Designing a nanobody against the LexA repressor

A tyrosine stands on a helix of the LexA repressor from Anaerostipes hadrus, at a site it shares with methionines, polar side chains and a lysine-bearing loop. Here a nanobody is edited round by round against this target. Nothing is measured in a lab: every structure and every outcome is computed.

Target sequence: MLTPRTKDITIEHMNKAYQYIDEVIKERGYAPSVMDITKYLGYASKSSTHRILRMMEDEGMIILPKRNEGKIVIAKKDVKITKNGLEPNDKKV

Starting nanobody: QVQLQESGGGLVQPGGSLRLSCAASGSISEIFRMGWYRQAPGKQREQVATITNGGKIKYADSVKGRFTISRDNAKNTVYLQMNSLKPEDTAVYYCNAFARDSSRPLQYSWGQGTQVTVSS

Predicted structure:
């Protein structure tokens, strides 16, 4: 859980991951894997990546799928998440 | 920078109600989470209620069922409806936002606080 005392380096990594995830989705049409994010952040293990992704979700930056229900998505107020992934609300973007 | 302006504090009798508001302004790219913390004299600041951009809400156990957080995305404003107030709710209430602007890394922003006093 992210608190007001969270270290600046953790917040920097959250921002870096957010930008990377957004860029990959824009380029490819789908989110990067946990391994892709691990390599991008320079982490030695996926467990560190899972921790930072959960922190990002708790802060409202992303929405994490449960296993096999979808992909990582950037949280936006004009879209909703379903069991089948990201779907727009009926309003045009 | 994100700037936070609180309002709605005051003096109220036990059992009464107050509604706090916090409006966010400034160079805002995205606000991920907003919420309320409180600090009573001689105590550590504690989380009261938070709401994320996606609508995920968390409450402290001590306020569940009595306090309701809501957000008006069009106004970048968060509200805390406080019902059935008790003397132990007396504290300075601080608005907090976790947000991104176009010129700065992510960081927390804090309001200056608004006093809530529950007393006869």
């Amino acid at each position: 859980m992210l608190t007001p005392r969270t270290k600046d380096i953790t917040i920097e990594h959250m921002n870096k991951a957010y930008q990377y995830i957004d860029e990959v989705i824009k380029e490819r049409g789908y989110a990067p894997s946990v391994m892709d994010i691990t390599k991008y952040l320079g982490y030695a293990s996926k467990s560190s990546t899972h921790r930072i992704l959960r922190m990002m979700e708790d802060e409202g930056m992303i929405i994490l799928p449960k296993r096999n229900e979808g992909k990582i998505v950037i949280a936006k107020k004009d879209v909703k998440i379903t069991k089948n992934g990201l779907e727009p609300n009926d309003k045009k973007v | 920078q994100v700037q936070l302006q609180e309002s709605g504090g005051g003096l109220v009798q036990p059992g009464g109600s107050l509604r706090l508001s916090c409006a966010a302004s400034g160079s805002i790219s995205e606000i991920f989470r907003m919420g309320w913390y409180r600090q009573a004299p001689g105590k550590q600041r504690e989380q009261v209620a938070t709401i994320t951009n996606g609508g995920k809400i968390k409450y402290a156990d001590s306020v569940k069922g009595r306090f309701t957080i809501s957000r008006d995305n069009a106004k970048n404003t968060v509200y805390l409806q406080m019902n059935s107030l008790k003397p132990e709710d007396t504290a300075v209430y601080y608005c907090n936002a976790f947000a991104r602007d176009s010129s700065r890394p992510l960081q927390y922003s804090w309001g200056q606080g608004t006093q809530v006093t529950v007393s006869s």

Residues are numbered sequentially along each chain, not by an antibody scheme, and CDR1 to CDR3 are the nanobody's binding loops. The starting design has no dependable predicted pose. Every edit is made to the binder, on the best design so far.

1. Does N53I, in CDR2, weaken or strengthen the predicted association? It strengthens it and is carried forward. A pose now emerges, with I53 against target K77. Isoleucine is nonpolar where asparagine is polar, so it plausibly suits the hydrocarbon stem of that lysine.

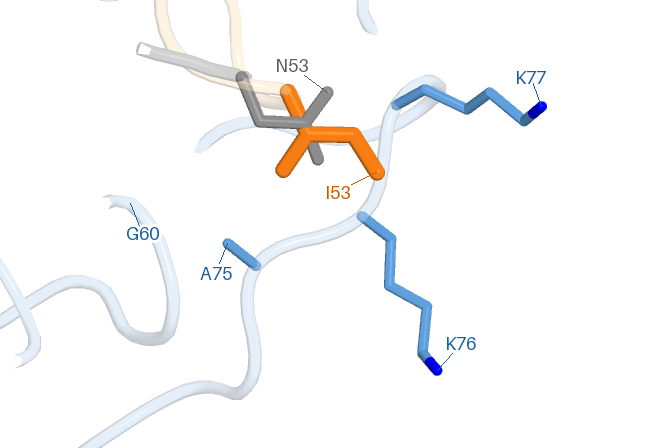
N53I, with the old side chain in gray, the new one in orange, and target G60, A75, K76 and K77 in blue. Dashes in these pictures mark polar contacts in a single prediction; the text goes by what most predictions agree on, which may be fewer bonds.

2. With R104G, in CDR3, is the binder expected to hold more tightly or more loosely? More tightly, and the edit stays. The arginine has no lasting contact, whereas the glycine's backbone hydrogen-bonds to target N15. Glycine's flexibility may let the loop turn toward that helix.

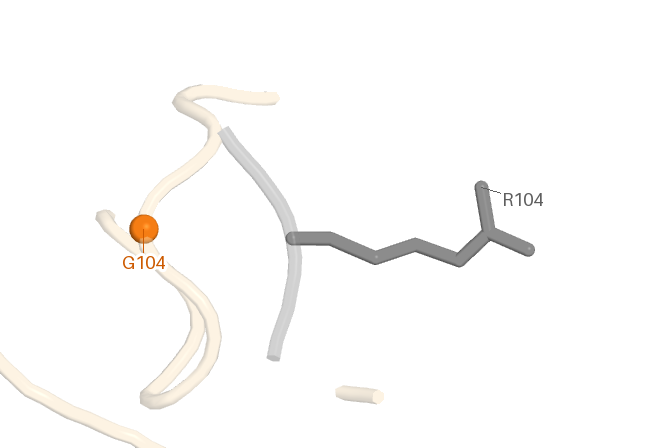
R104G, with the old binder laid onto the new pose and no target residue close enough to draw.

3. Is R100L, in CDR3, a gain or a loss for predicted binding? Seemingly neither, so R100 remains. The arginine hydrogen-bonds to target N15 and rests on Y18, while leucine only grazes N15, Y18 and Q19. The arginine's contacts appear dispensable in this design.

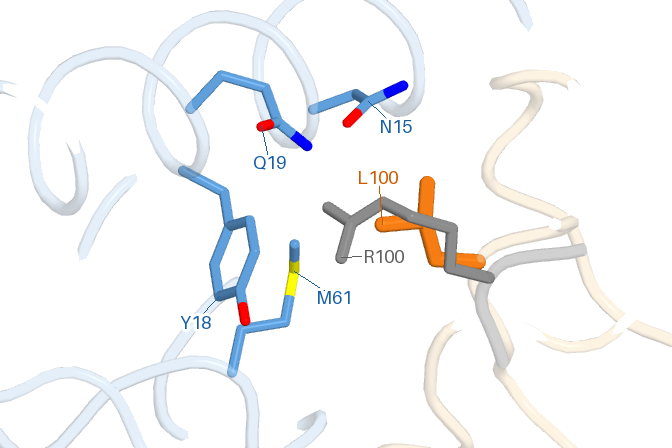
R100L beside target N15, Y18, Q19 and M61.

4. Do E30I, in CDR1, and F98L, in CDR3, together favor or disfavor modelled binding? They favor it, and both are kept. Position 30 trades a hydrogen bond to target Y18 for packing on K76. F98 lies against target I11, M14, E59 and M61, but the smaller leucine keeps only E59. The pose shifts, and binder F32 gains a contact with target A75 as binder I53 loses one. The binder may sit better overall, though neither edit can be credited alone.

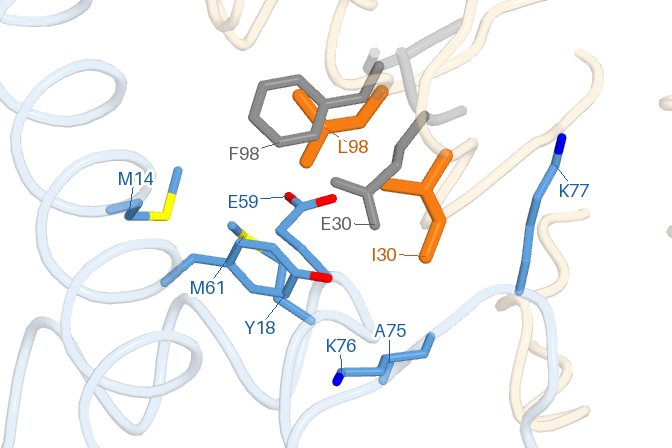
E30I and F98L among target M14, Y18, E59, M61, A75, K76 and K77.

5. Does predicted binding survive L106S, in CDR3, intact? No, it weakens sharply, and the edit is dropped. L106 nestles among target I11, M14, N15 and M61, a mostly nonpolar patch. With serine, no reliable pose is found, probably because a small polar side chain cannot cover that surface.

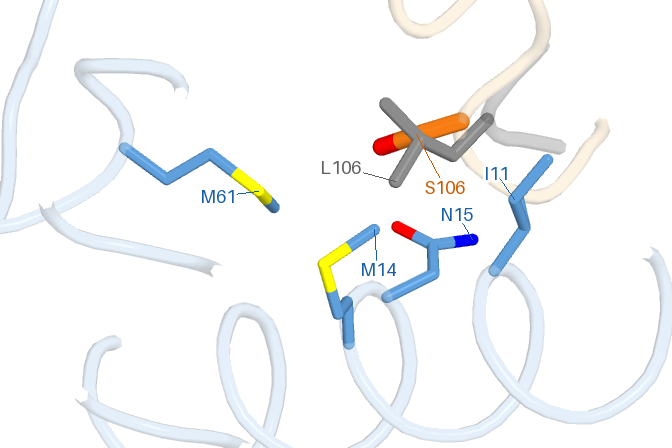
L106S laid onto the earlier design's pose, with target I11, M14, N15 and M61.

6. Does F32M, in CDR1, gain or lose predicted affinity? It loses a great deal, so F32 stays. The phenyl ring touches target Y18, G60, M61 and A75, linking the helix to the neighboring loops. Methionine is also nonpolar, yet the pose becomes uncertain, which suggests that the ring's broad, rigid shape matters.

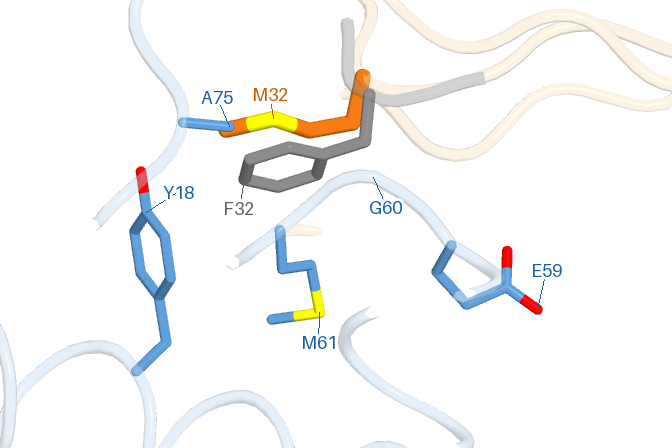
F32M near target Y18, E59, G60, M61 and A75.

7. Does F32P weaken or strengthen the modelled association? It weakens it greatly and is set aside. The ring's contacts with target Y18, G60, M61 and A75 again give way to an uncertain pose. Proline lacks the reach of an aromatic side chain and may also distort CDR1.

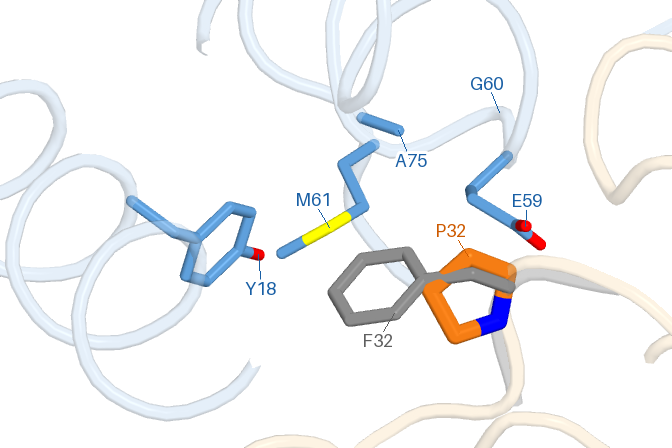
F32P laid onto the earlier design's pose, with target Y18, E59, G60, M61 and A75.

8. With G55K, in CDR2, and Y108M, in CDR3, is binding predicted to be tighter or looser? About the same, and neither edit is kept. Position 55 has no stable contact either way. Y108 lies against target K7, I11 and E59 and hydrogen-bonds to E59, whereas methionine meets L2, T3 and P4. Binder L98 also reaches target L2, and binder W110 reaches P4. These new contacts near the target's N-terminus may offset those given up.

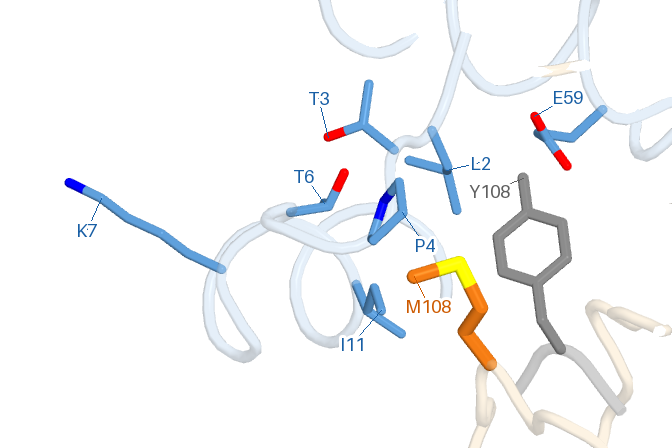
Y108M with target L2, T3, P4, T6, K7, I11 and E59.

9. Is I53Y, in CDR2, a gain or a loss for computed binding? Seemingly a wash, so I53 remains. In the current pose, isoleucine only brushes target G60, A75, K76 and K77, and tyrosine brushes just the two lysines. The larger ring appears to find nothing more to hold.

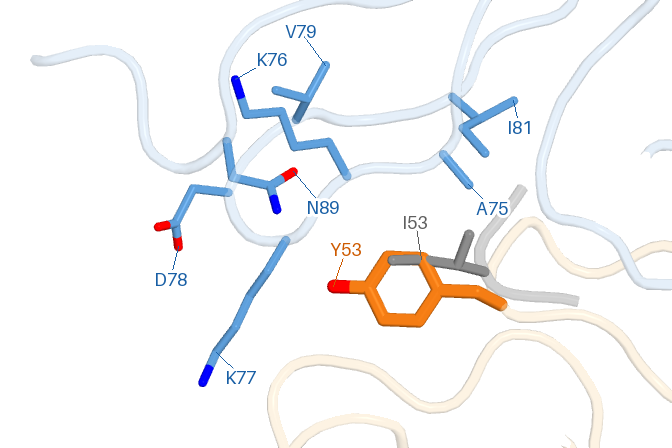
I53Y near target A75, K76, K77, D78, V79, I81 and N89.

10. Does S29D, in CDR1, favor or disfavor predicted binding? It does neither and is not adopted. Serine and aspartate both just skim target K77. An acid could pair with that lysine, but no salt bridge appears, perhaps because the position lies too far out.

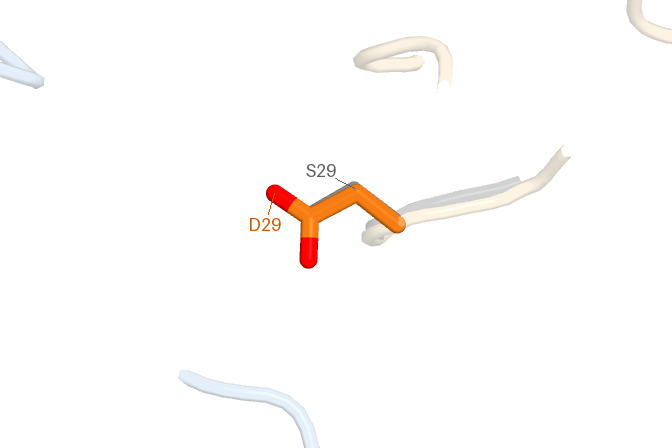
S29D, with no target residue close enough to draw.

11. Does modelled binding survive G54Q, in CDR2, intact? Yes, but it is no better, so G54 stays. Glycine scarcely meets target I81 and D90, while glutamine hydrogen-bonds to the backbone of G60 and leans on G60 and I63. As the pose shifts, binder I30 gains target K77 and binder Y108 loses K7. An added hydrogen bond need not improve the whole interface.

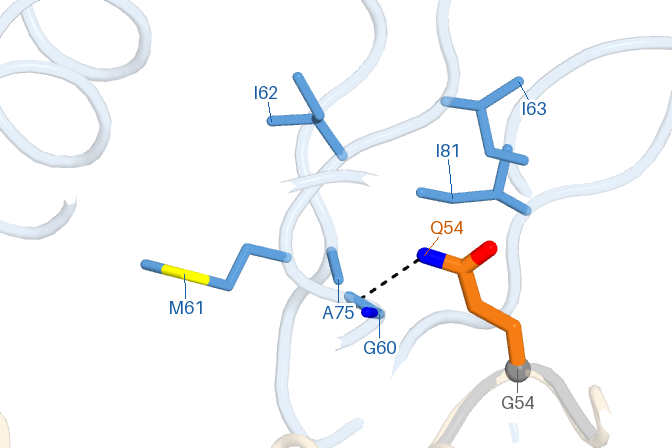
G54Q, with the old binder laid onto the new pose, beside target G60, M61, I62, I63, A75 and I81.

12. Does Y108N, in CDR3, gain or lose predicted affinity? Affinity is roughly conserved, and Y108 is retained. Asparagine gives up the tyrosine's contacts with target K7, I11 and E59, including the hydrogen bond, and touches L2 instead. The pose moves, bringing binder R45 and W110 against target P4. As in round 8, the N-terminus seems to offer an alternative resting place.

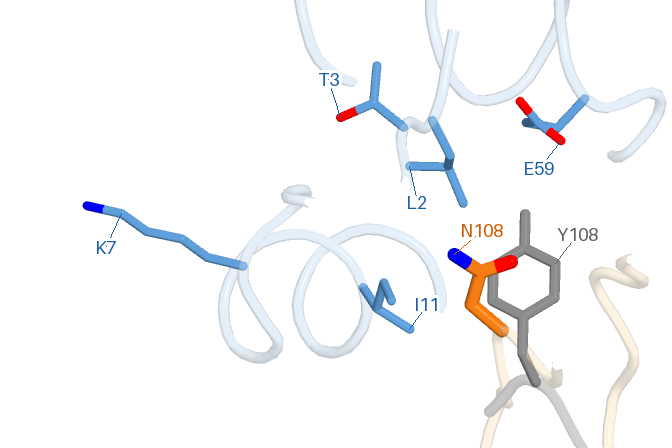
Y108N with target L2, T3, K7, I11 and E59.

13. Does K58V, in CDR2, weaken or strengthen the computed association? It does neither, so K58 remains. Neither side chain makes a lasting contact, which probably explains why removing the charge matters little. Binder Y108 loses its contact with target K7 at no evident cost.

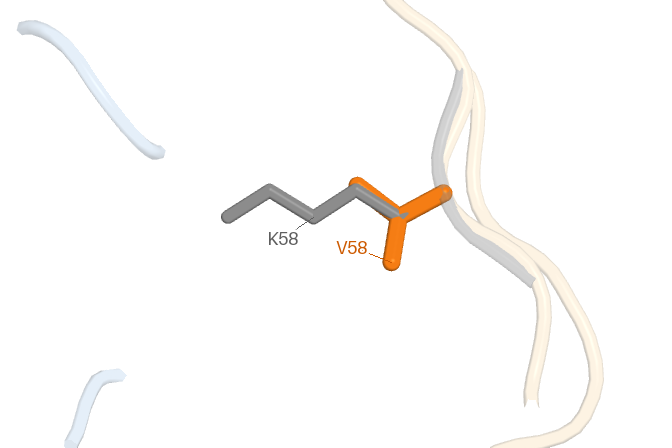
K58V, with the old binder laid onto the new pose and no target residue close enough to draw.

14. With L106F, in CDR3, is the binder expected to hold more tightly or more loosely? Far more loosely, and the edit is dropped. Phenylalanine keeps leucine's contacts with target M14, N15 and M61, trades I11 for Y18, and adds a backbone hydrogen bond to N15. Binder L98 also gains target M61. However, binder R100 loses its hold on target N15 and Y18, and binder G104 loses its bond to N15. The ring probably crowds the loop out of place. Together with round 5, this suggests that the patch needs a side chain of leucine's size and shape.

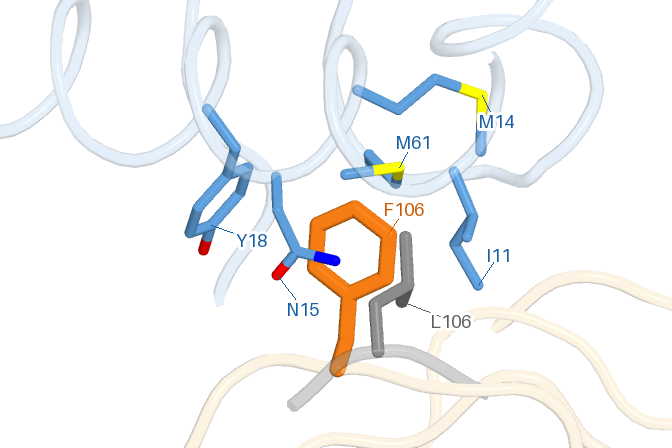
L106F among target I11, M14, N15, Y18 and M61.

15. Are L106F and Y108D, both in CDR3, together a gain or a loss for predicted binding? Seemingly a large loss, and neither is kept. No trustworthy pose replaces the contacts of L106 with target I11, M14, N15 and M61, or of Y108 with K7, I11 and E59. Aspartate might repel target E59, but L106F is already very costly alone, so the share of Y108D is unclear.

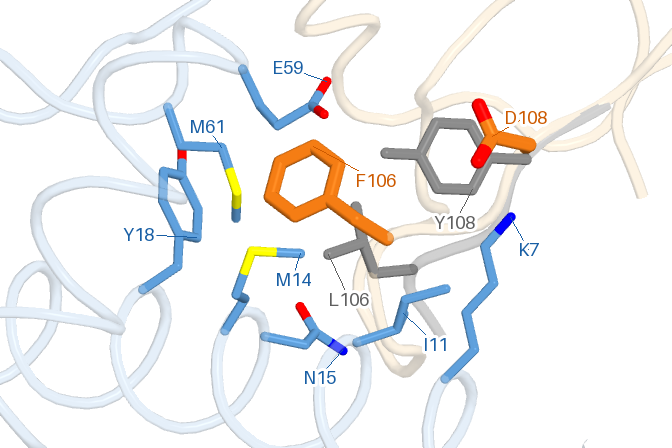
L106F and Y108D laid onto the earlier design's pose, with target K7, I11, M14, N15, Y18, E59 and M61.

16. Does R100K, in CDR3, favor or disfavor modelled binding? It does neither, so R100 stays. In this design, arginine hydrogen-bonds to target N15 and Q19 and rests on Y18. Lysine, similarly long and positive, keeps the N15 and Y18 contacts, while binder I30 picks up target K77. As in round 3, the position appears tolerant.

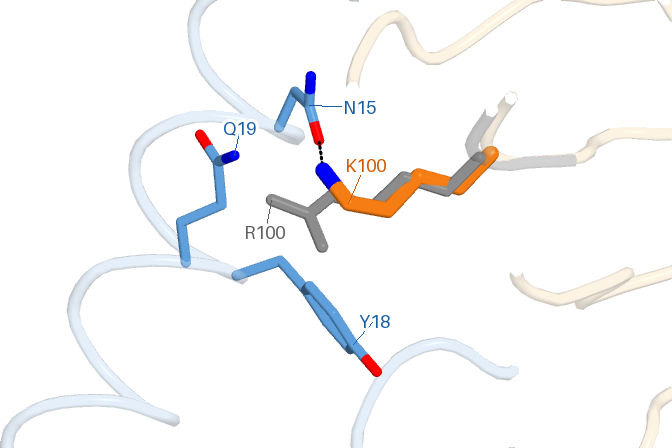
R100K beside target N15, Y18 and Q19.

The best design overall comes from round 4 and carries E30I, N53I, F98L and R104G. It is predicted to bind far better than the start, although its modelled interface is only moderately certain.

Final nanobody: QVQLQESGGGLVQPGGSLRLSCAASGSISIIFRMGWYRQAPGKQREQVATITIGGKIKYADSVKGRFTISRDNAKNTVYLQMNSLKPEDTAVYYCNALARDSSGPLQYSWGQGTQVTVSS

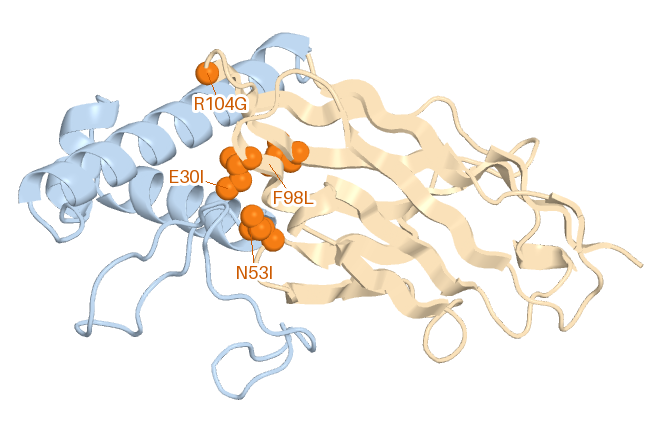
The whole final complex, with the target in pale blue, the binder in pale orange, and side chains that differ from the start as orange spheres.

The predictions favor two nonpolar anchors on the binder: a phenylalanine at 32, spanning target Y18, G60, M61 and A75, and a leucine at 106, fitted among target I11, M14, N15 and M61. They also favor glycine at 104, whose backbone bonds to target N15, isoleucine over asparagine at 53, and the pair I30 and L98, against target K76 and E59 respectively. Binder R33 forms a salt bridge with target E59 and binder T52 rests on target G60, but neither is tested.

Binder positions 100 and 108 make hydrogen bonds yet accept some replacements, and the edits tried at 29, 54, 55 and 58 bring no predicted gain. What the predictions disfavor is disturbing the anchors, whether by replacing the ring at 32 with methionine or proline, or by making 106 small and polar or bulky and aromatic.